The target is the cold shock protein CspA from Alphaproteobacteria: MAAGTVKWFNAQKGFGFIQPEDGSADAFVHISAVEQAGQQTLSEGQAVTYDLERGRNGKSSAVNLKIG

The starting binder is an antibody Fv: VH: QVQLPESGPRLVKPSETLSLTCSVSGESITNEYNYYTWIRQHPGKGLEWIGNIFYFELTYYSPSLKTRLTISIDTSKNQFYLRLNSATAADTAVYYCARVYVIKLSGGSVTTVMDVWGQGTTVTVSS VL: DIVMTQSPLSLPVTPGEPASISCRSSQSLLDSNGNNYLDWYLQKPGQSPQLLIYLASKRASGVPDRFSGSGSGTYFTLKISRVEAEDVGVYYCMQNFDALDTFGQGTKVEIK

Predicted complex (target, then binder):
């Protein structure tokens, strides 16, 4: 479980990024993870907690989001 | 300087798969704010957006091509690919790859621009 | 899908004269923050397209100030205050409001 702040999110394009509080690389977030958390979008500066799911290319995306 | 040369066979037979490579040079394809897109241009016609790919392998496809289209990425080779199955003469076009750059706006919105384009490659589908 | 319609499709010009191209979208490209997600690209003869204007009115780096974009919602205009010979080519509007980008048909600007 990681914590971070929404850097930006575009609901129309369906993706955004979270800035981790530990200073690691920004975490990609897809709108499907936002919708699974019961939200339609995310706002810049919003505090979130999340898990990182590693993809085949070694990059991670945010899943299991919780707002606050 | 970032460049996106396209490559692949110039002639494809009908019913075969059209396959193209875009090689990204001058930067890593894993740049977290960029993503990549394919565009084509039929002879004497305008630009048609085909689809895009994020370095996380998420894709969005043109609805008209979706059932035949696969876009993929290989970050170790710094390349992304276009595959269009069941080619017909209607797929004859110049194919471009482009980098999409994300611009953060005030108020937390973003826009995107296709700021670097490849030189284009002509693919002919003919027997 | 958002449909983009340009007018005119062909625009013969004399150097030094103004030119105007319109672009209409099938739905609004304006967001709640007042941004219009409409870009203009220029494809000069024998070249790849290049970005000219983004967000309806913002010039890309290196674009001369004789190019200006305006409009909002569903109707947009690109103007060239004084056409130069190097401005010939095909101009495309493009919406990037949603995840599916859409180009207009193009407007061919040529010297008459």
């Amino acid at each position: 479980m990681a914590a971070g702040t929404v850097k930006w999110f575009n609901a129309q394009k369906g993706f955004g990024f979270i800035q981790p509080e530990d200073g690691s690389a920004d975490a990609f977030v897809h709108i499907s993870a936002v919708e699974q958390a019961g939200q339609q979008t995310l706002s810049e500066g919003q505090a979130v907690t999340y898990d990182l799911e590693r993809g085949r290319n070694g990059k991670s995306s945010a899943v299991n989001l919780k707002i606050g | 300087q970032v460049q996106l040369p396209e490559s692949g066979p110039r002639l494809v037979k009908p019913s075969e798969t059209l396959s193209l490579t875009c090689s990204v040079s001058g930067e890593s394809i894993t740049n977290e704010y960029n993503y990549y897109t394919w565009i084509r241009q039929h002879p004497g016609k305008g630009l048609e957006w085909i689809g895009n790919i994020f370095y996380f392998e998420l894709t969005y496809y043109s609805p008209s091509l979706k059932t035949r289209l696969t876009i993929s990425i290989d970050t170790s080779k710094n390349q992304f690919y276009l595959r269009l199955n069941s080619a017909t003469a209607a797929d004859t076009a110049v194919y471009y790859c482009a980098r999409v750059y994300v611009i953060k706006l005030s108020g937390g919105s973003v826009t995107t621009v296709m700021d670097v384009w490849g030189q284009g490659t002509t693919v002919t589908v003919s027997s | 899908d958002i449909v983009m319609t340009q007018s005119p499709l062909s625009l013969p010009v004399t150097p030094g004269e103004p030119a105007s191209i319109s672009c209409r979208s099938s739905q609004s490209l304006l967001d709640s923050n007042g941004n219009n997600y409409l870009d203009w690209y220029l494809q000069k003869p024998g070249q790849s397209p290049q970005l000219l204007i983004y967000l309806a009115s913002k010039r890309a780096s290196g674009v001369p100030d004789r190019f200006s974009g305006s409009g909002s919602g569903t109707y947009f205009t690109l103007k060239i205050s004084r056409v130069e010979a190097e401005d010939v080519g095909v101009y495309y509007c493009m919406q990037n409001f949603d995840a599916l980008d859409t180009f207009g048909q193009g407007t061919k600007v040529e010297i008459k």

The site spans strands bearing the aromatic residues W8, F15, F17 and F28, with polar neighbors such as K7, N10, Q12, K13 and E44. Target residues have no prefix, while antibody residues carry H: or L: for the heavy or light chain, each numbered sequentially. All structures and outcomes here are inferred from computation, not measured. The best design so far is the template, beginning with an Fv that has no reliable placement on CspA.

## A hydroxyl in CDR-H2

Would you rate H:F56Y as positive, negative or null for affinity? Null, the prediction says. The tyrosine rests against F28, but the starting design offers no dependable contacts for comparison. The template keeps its phenylalanine.

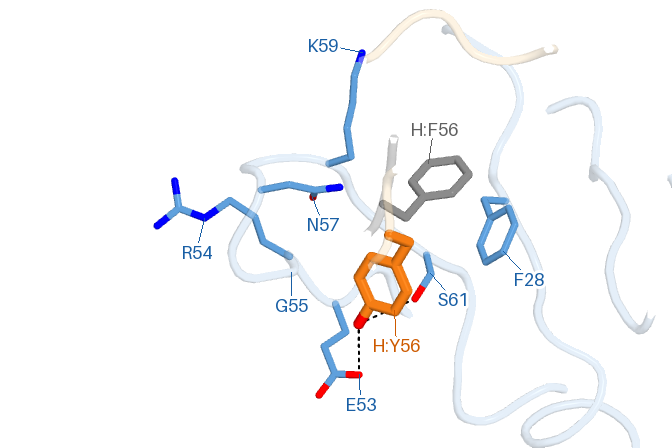
H:F56Y near F28, N57 and K59, with the old side chain gray, the new one orange and target residues blue. Only one of the repeated predictions is pictured each time, with dashes for its possible hydrogen bonds; the text follows the consensus of the predictions, so the two can differ.

## Phenylalanine in CDR-H1

A colleague thinks H:Y35F binds more poorly than the template; do you agree? No, it is predicted to bind more strongly, and it becomes the template. The phenylalanine lies against F15 and F17. The old tyrosine's placement is uncertain, but a ring without a hydroxyl plausibly suits this nonpolar patch better.

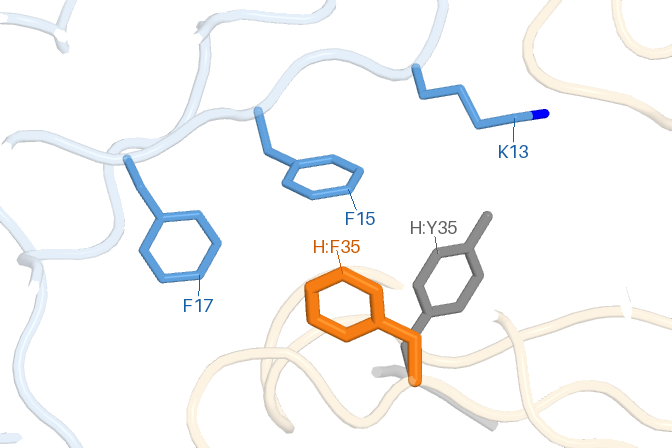
H:Y35F beside K13, F15 and F17.

## An aromatic on each chain

Does H:Y55H/L:F97L hold the target more tightly? Seemingly not; its modelled grip stays similar, and the template stands. In CDR-H2, H:Y55 meets F17, F28 and K59 and hydrogen-bonds to the S60 backbone, while histidine keeps only K59. In CDR-L3, leucine settles against Q12, which phenylalanine merely grazes. The swaps may offset each other, or both may matter little.

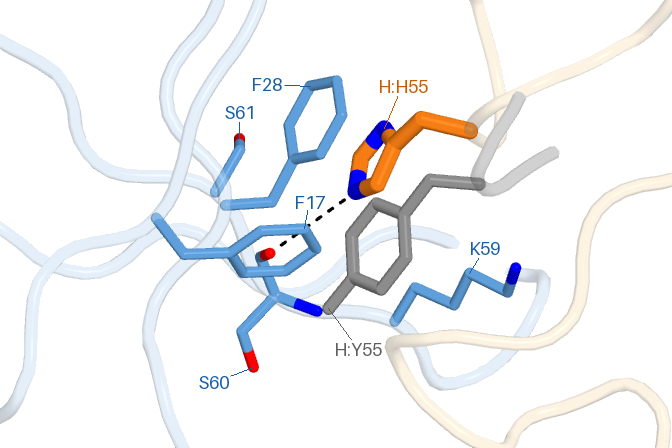
H:Y55H among F17, F28, K59 and S60.

## Glutamate in CDR-H3

Is H:G108E deleterious to binding? Yes, it is predicted to be, so the glycine stays. H:G108 brushes W8 and E44, whereas the candidate cannot be placed reliably. Glutamate may crowd the loop, restrict its backbone or be repelled by E44.

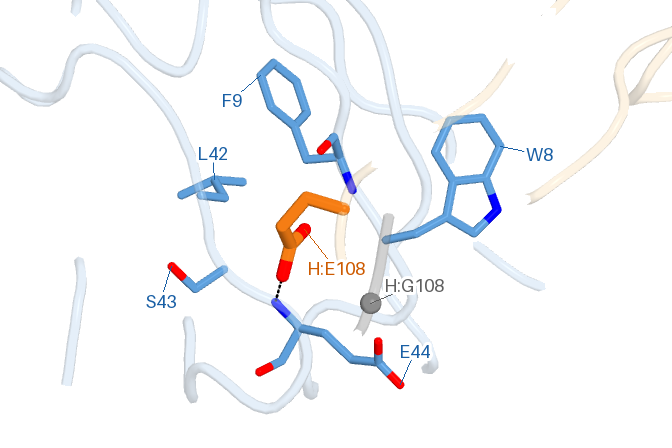
H:G108E near W8, F9 and E44.

## Histidine in CDR-L3

Does L:F97H gain or lose affinity? It gains predicted affinity and is carried forward. Either ring only skims Q12, so the local contact explains little, although a polar ring may suit a glutamine neighbor. The visible changes are in the heavy chain: H:F54 trades K13 for F17 and F28, and H:F35 picks up K13, while H:Y33 leaves F17 and H:Y55 leaves F28.

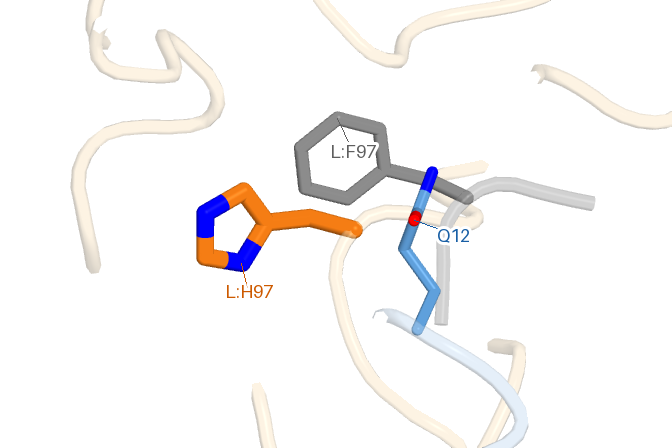
L:F97H next to Q12.

## Paired swaps in CDR-H3

Is H:V102H/H:G108A positive, negative or null for affinity? Strongly negative, by prediction, and the candidate is dropped. In the template, H:V102 leans on W8 and H:G108 lightly touches F9 and E44; after the swaps, no convincing arrangement emerges. Histidine may fit poorly against W8, or the loop may need glycine's flexibility, but we cannot separate these effects.

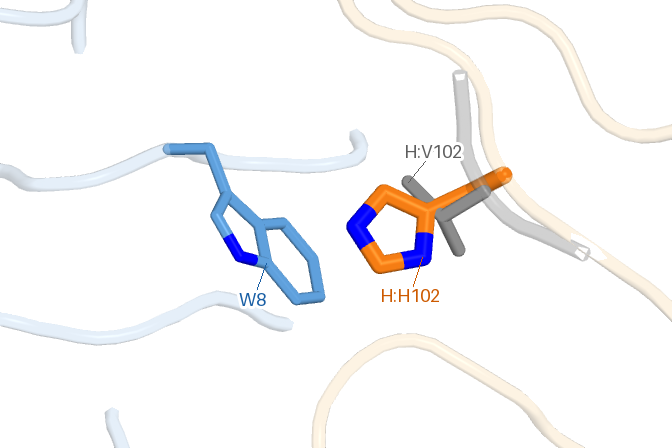
H:V102H beside W8, with the candidate laid onto the template's pose.

## Leucine in CDR-H2, glutamate in CDR-L3

Suppose a colleague expects H:F54L/L:D101E to bind more poorly; does the prediction agree? It does, and neither swap is kept. H:F54 spans F15, F17 and F28, but leucine reaches only F15. Either acid at L:101 forms a salt bridge with K13.

Elsewhere, H:E57 meets N57, and hydrogen bonds link L:H97 to Q12 and the L:D98 backbone to K13. However, H:F35 and H:Y60 lose their packing against K13, as does H:K104 against W8. Reduced aromatic coverage is a plausible cause, though this pair does not isolate it.

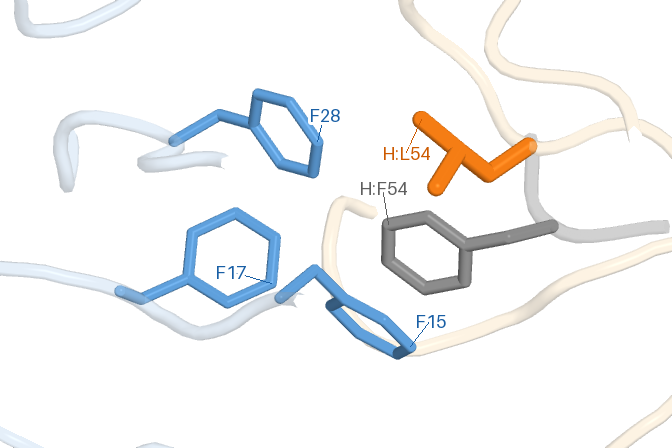
H:F54L facing F15, F17 and F28.

## Isoleucine in CDR-H2

Does H:F56I hold on more tightly? Seemingly not; its computed grip loosens, and the template is unchanged. Isoleucine preserves the F28 contact and the backbone hydrogen bond to N57, but gives up F17 and K59. Since tyrosine is tolerated here in the starting design, the position probably favors the reach of a flat ring.

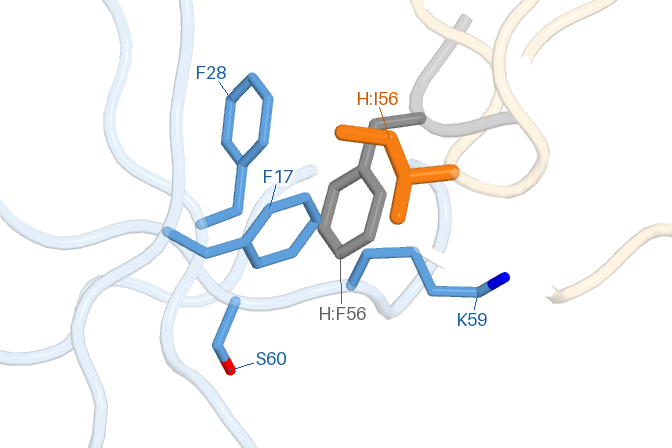
H:F56I near F17, F28 and K59.

## The base of CDR-H3

Is H:Y101H harmful to binding? No, it is predicted to be advantageous, and it joins the template. Neither residue makes lasting contact with CspA. Yet H:Y33 now reaches K7, H:K104 lies against E44, and H:G108 forms a backbone-to-backbone hydrogen bond with E44. The benefit seems indirect, perhaps arising from how the loop is supported.

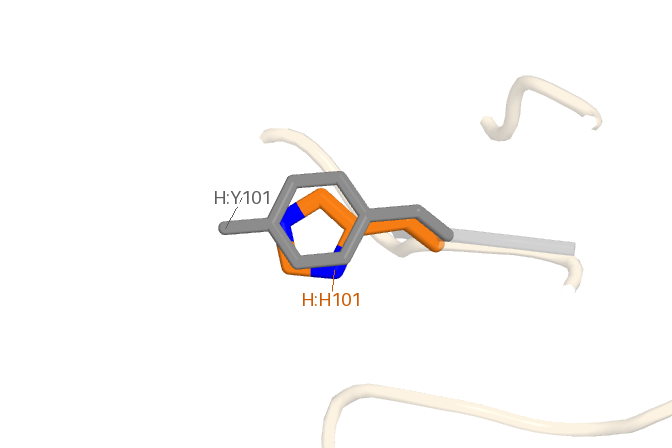
H:Y101H, with no target residue close enough to draw.

## The first loop of each chain

Does H:Y33K/L:D31L gain or lose affinity? It loses a great deal in the prediction and is set aside. H:Y33 rests on K7 and W8, while lysine finds no stable partner, perhaps repelled by K7. Leucine at L:31 reaches Q12, where aspartate has no lasting contact, and L:N96 gains a hydrogen bond to K13.

Meanwhile, H:K104 loses its packing against E44, and the backbone hydrogen bonds from H:G108 to E44 and L:A99 to K13 disappear. The missing ring is a suspect, but either swap could contribute.

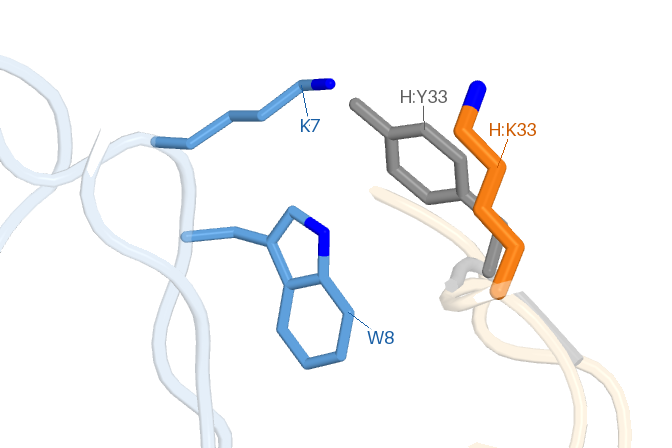
H:Y33K beside K7 and W8.

## A charge reversal in CDR-H3

How would you rate H:K104D for affinity: positive, negative or null? It is computed to be strongly negative, so lysine stays. H:K104 lies along W8 and forms a salt bridge with E44. Aspartate instead puts a negative charge near E44, probably turning attraction into repulsion. The backbone bonds from H:G108 to E44 and L:A99 to K13 also go, as does the packing of H:E32 against D26.

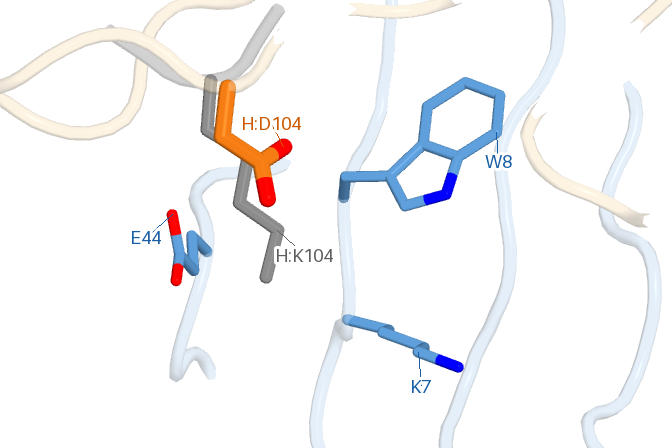
H:K104D near K7, W8 and E44.

## Larger side chains in CDR-H2 and CDR-H3

Is it true, as a colleague suspects, that H:N52Y/H:V102I binds more poorly? Yes, weaker binding is predicted, and the template stands. H:N52 hardly reaches K13, whereas tyrosine presses against it and hydrogen-bonds to its backbone. Isoleucine at H:102 meets W8, as valine does. These contacts do not explain the loss.

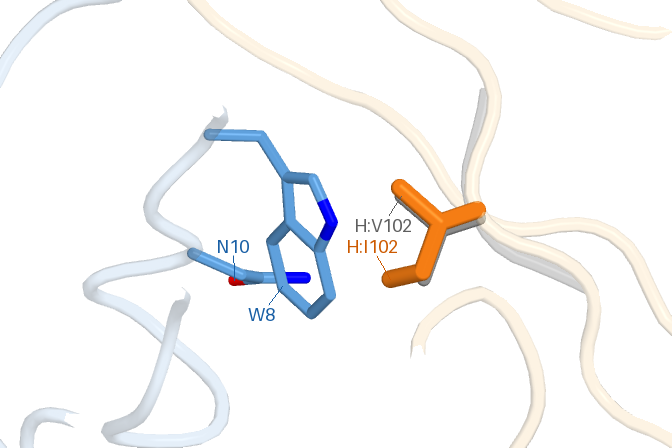
H:V102I next to W8 and N10.

## Aspartate in CDR-H1, serine in CDR-L3

Does H:Y33D/L:D98S grip the target more tightly? Seemingly not; its predicted grip loosens sharply, and both swaps are discarded. H:Y33 covers K7 and W8, L:D98 just brushes Q12 and K13, and the candidate has no trustworthy placement. Both candidates that replace H:Y33 fare badly, with opposite charges there, which suggests that the ring matters, although each carries a second swap.

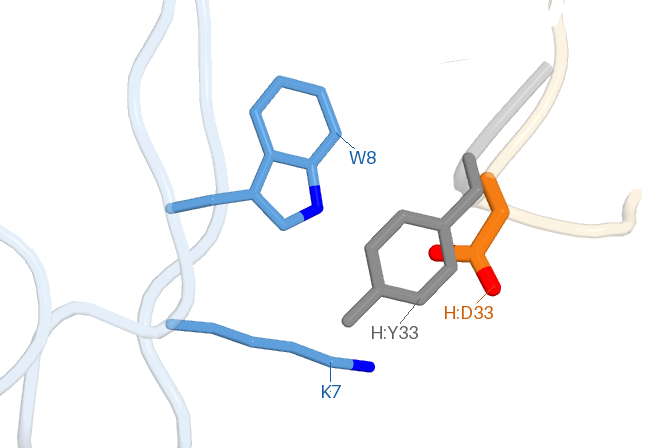
H:Y33D near K7 and W8.

## Tyrosine in CDR-H1

Is H:E32Y deleterious? Yes, in the modelled complex, so glutamate remains. H:E32 forms a salt bridge with K7 and touches F17 and D26, despite sharing D26's charge. Tyrosine keeps F17 and D26 and adds a backbone hydrogen bond to W8, but loses K7. H:F54 also shifts from F17 and F28 to K13, and H:F35 from K13 to W8. The lost salt bridge and rearranged rings probably outweigh any relief of repulsion.

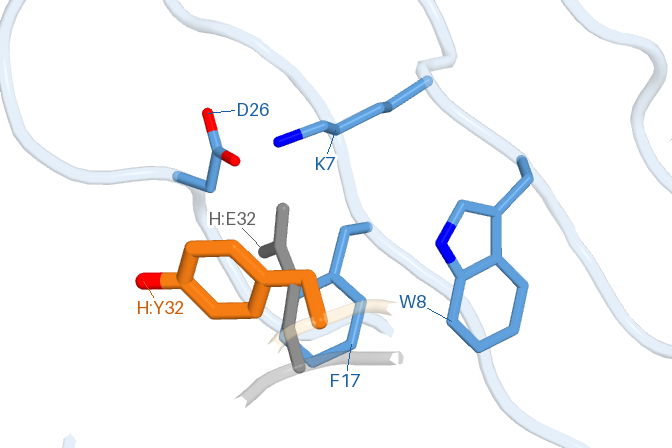
H:E32Y among K7, W8, F17 and D26.

## Lysine in CDR-H2, threonine in CDR-H3

Does H:Y60K/H:V110T gain or lose affinity? It makes a large predicted gain and becomes the template. H:V110 sits against W8 and N10; threonine, similar in shape, keeps W8 and hydrogen-bonds to N10 and the F9 backbone.

H:Y60 touches K13 and bonds to its backbone, whereas lysine has no persistent contact, and the L:A99 backbone bond to K13 is also lost. Threonine's hydroxyl is an appealing explanation, but the credit belongs to the pair.

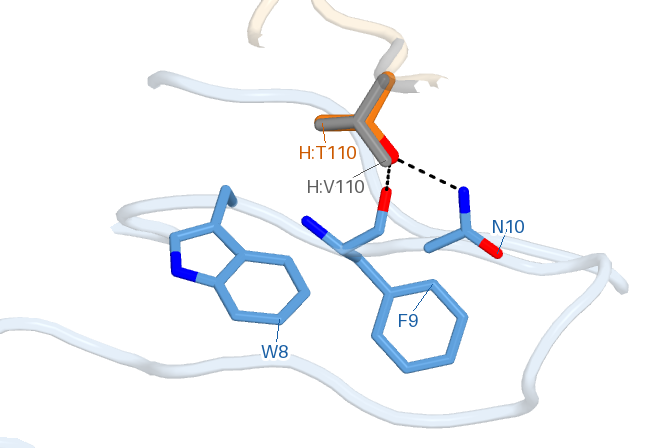
H:V110T beside W8, F9 and N10.

## What CspA asks of a binder

The best design carries H:Y35F/H:Y60K/H:Y101H/H:V110T/L:F97H and is predicted to bind far better than the start, through a confidently modelled interface: VH: QVQLPESGPRLVKPSETLSLTCSVSGESITNEYNFYTWIRQHPGKGLEWIGNIFYFELTKYSPSLKTRLTISIDTSKNQFYLRLNSATAADTAVYYCARVHVIKLSGGSTTTVMDVWGQGTTVTVSS VL: DIVMTQSPLSLPVTPGEPASISCRSSQSLLDSNGNNYLDWYLQKPGQSPQLLIYLASKRASGVPDRFSGSGSGTYFTLKISRVEAEDVGVYYCMQNHDALDTFGQGTKVEIK

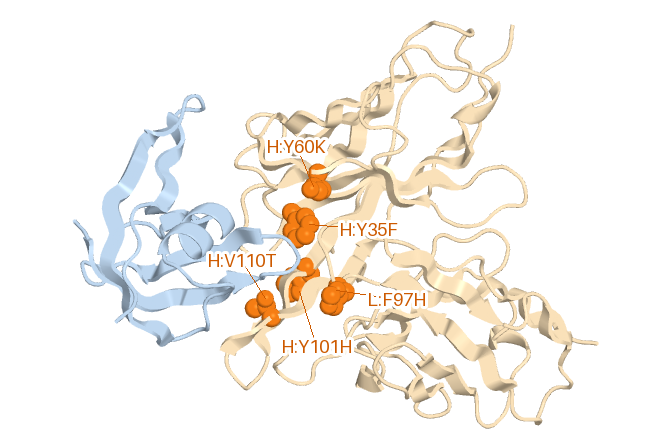
The whole final complex, with the target pale blue, the binder pale orange and side chains that differ from the start as orange spheres.

The predictions favor aromatic rings against the target's own: H:F35, H:F54 and H:F56 over the patch of F15, F17 and F28, with H:L58 alongside at F15 and H30. Around W8, they favor a ring at H:33 and a compact nonpolar residue at H:102, although the evidence for these positions and H:54 comes from paired swaps.

They also favor complementary charges, with H:E32 facing K7, H:K104 facing E44 and L:D101 facing K13. CDR-H3 does best with glycine at H:108 near E44 and, together with H:K60, a hydrogen-bonding threonine at H:110. Histidines at H:101 and L:97 appear to help indirectly. The predictions discourage replacing the central rings with aliphatic or charged side chains, giving up the salt bridge to K7, and bringing an acid close to E44.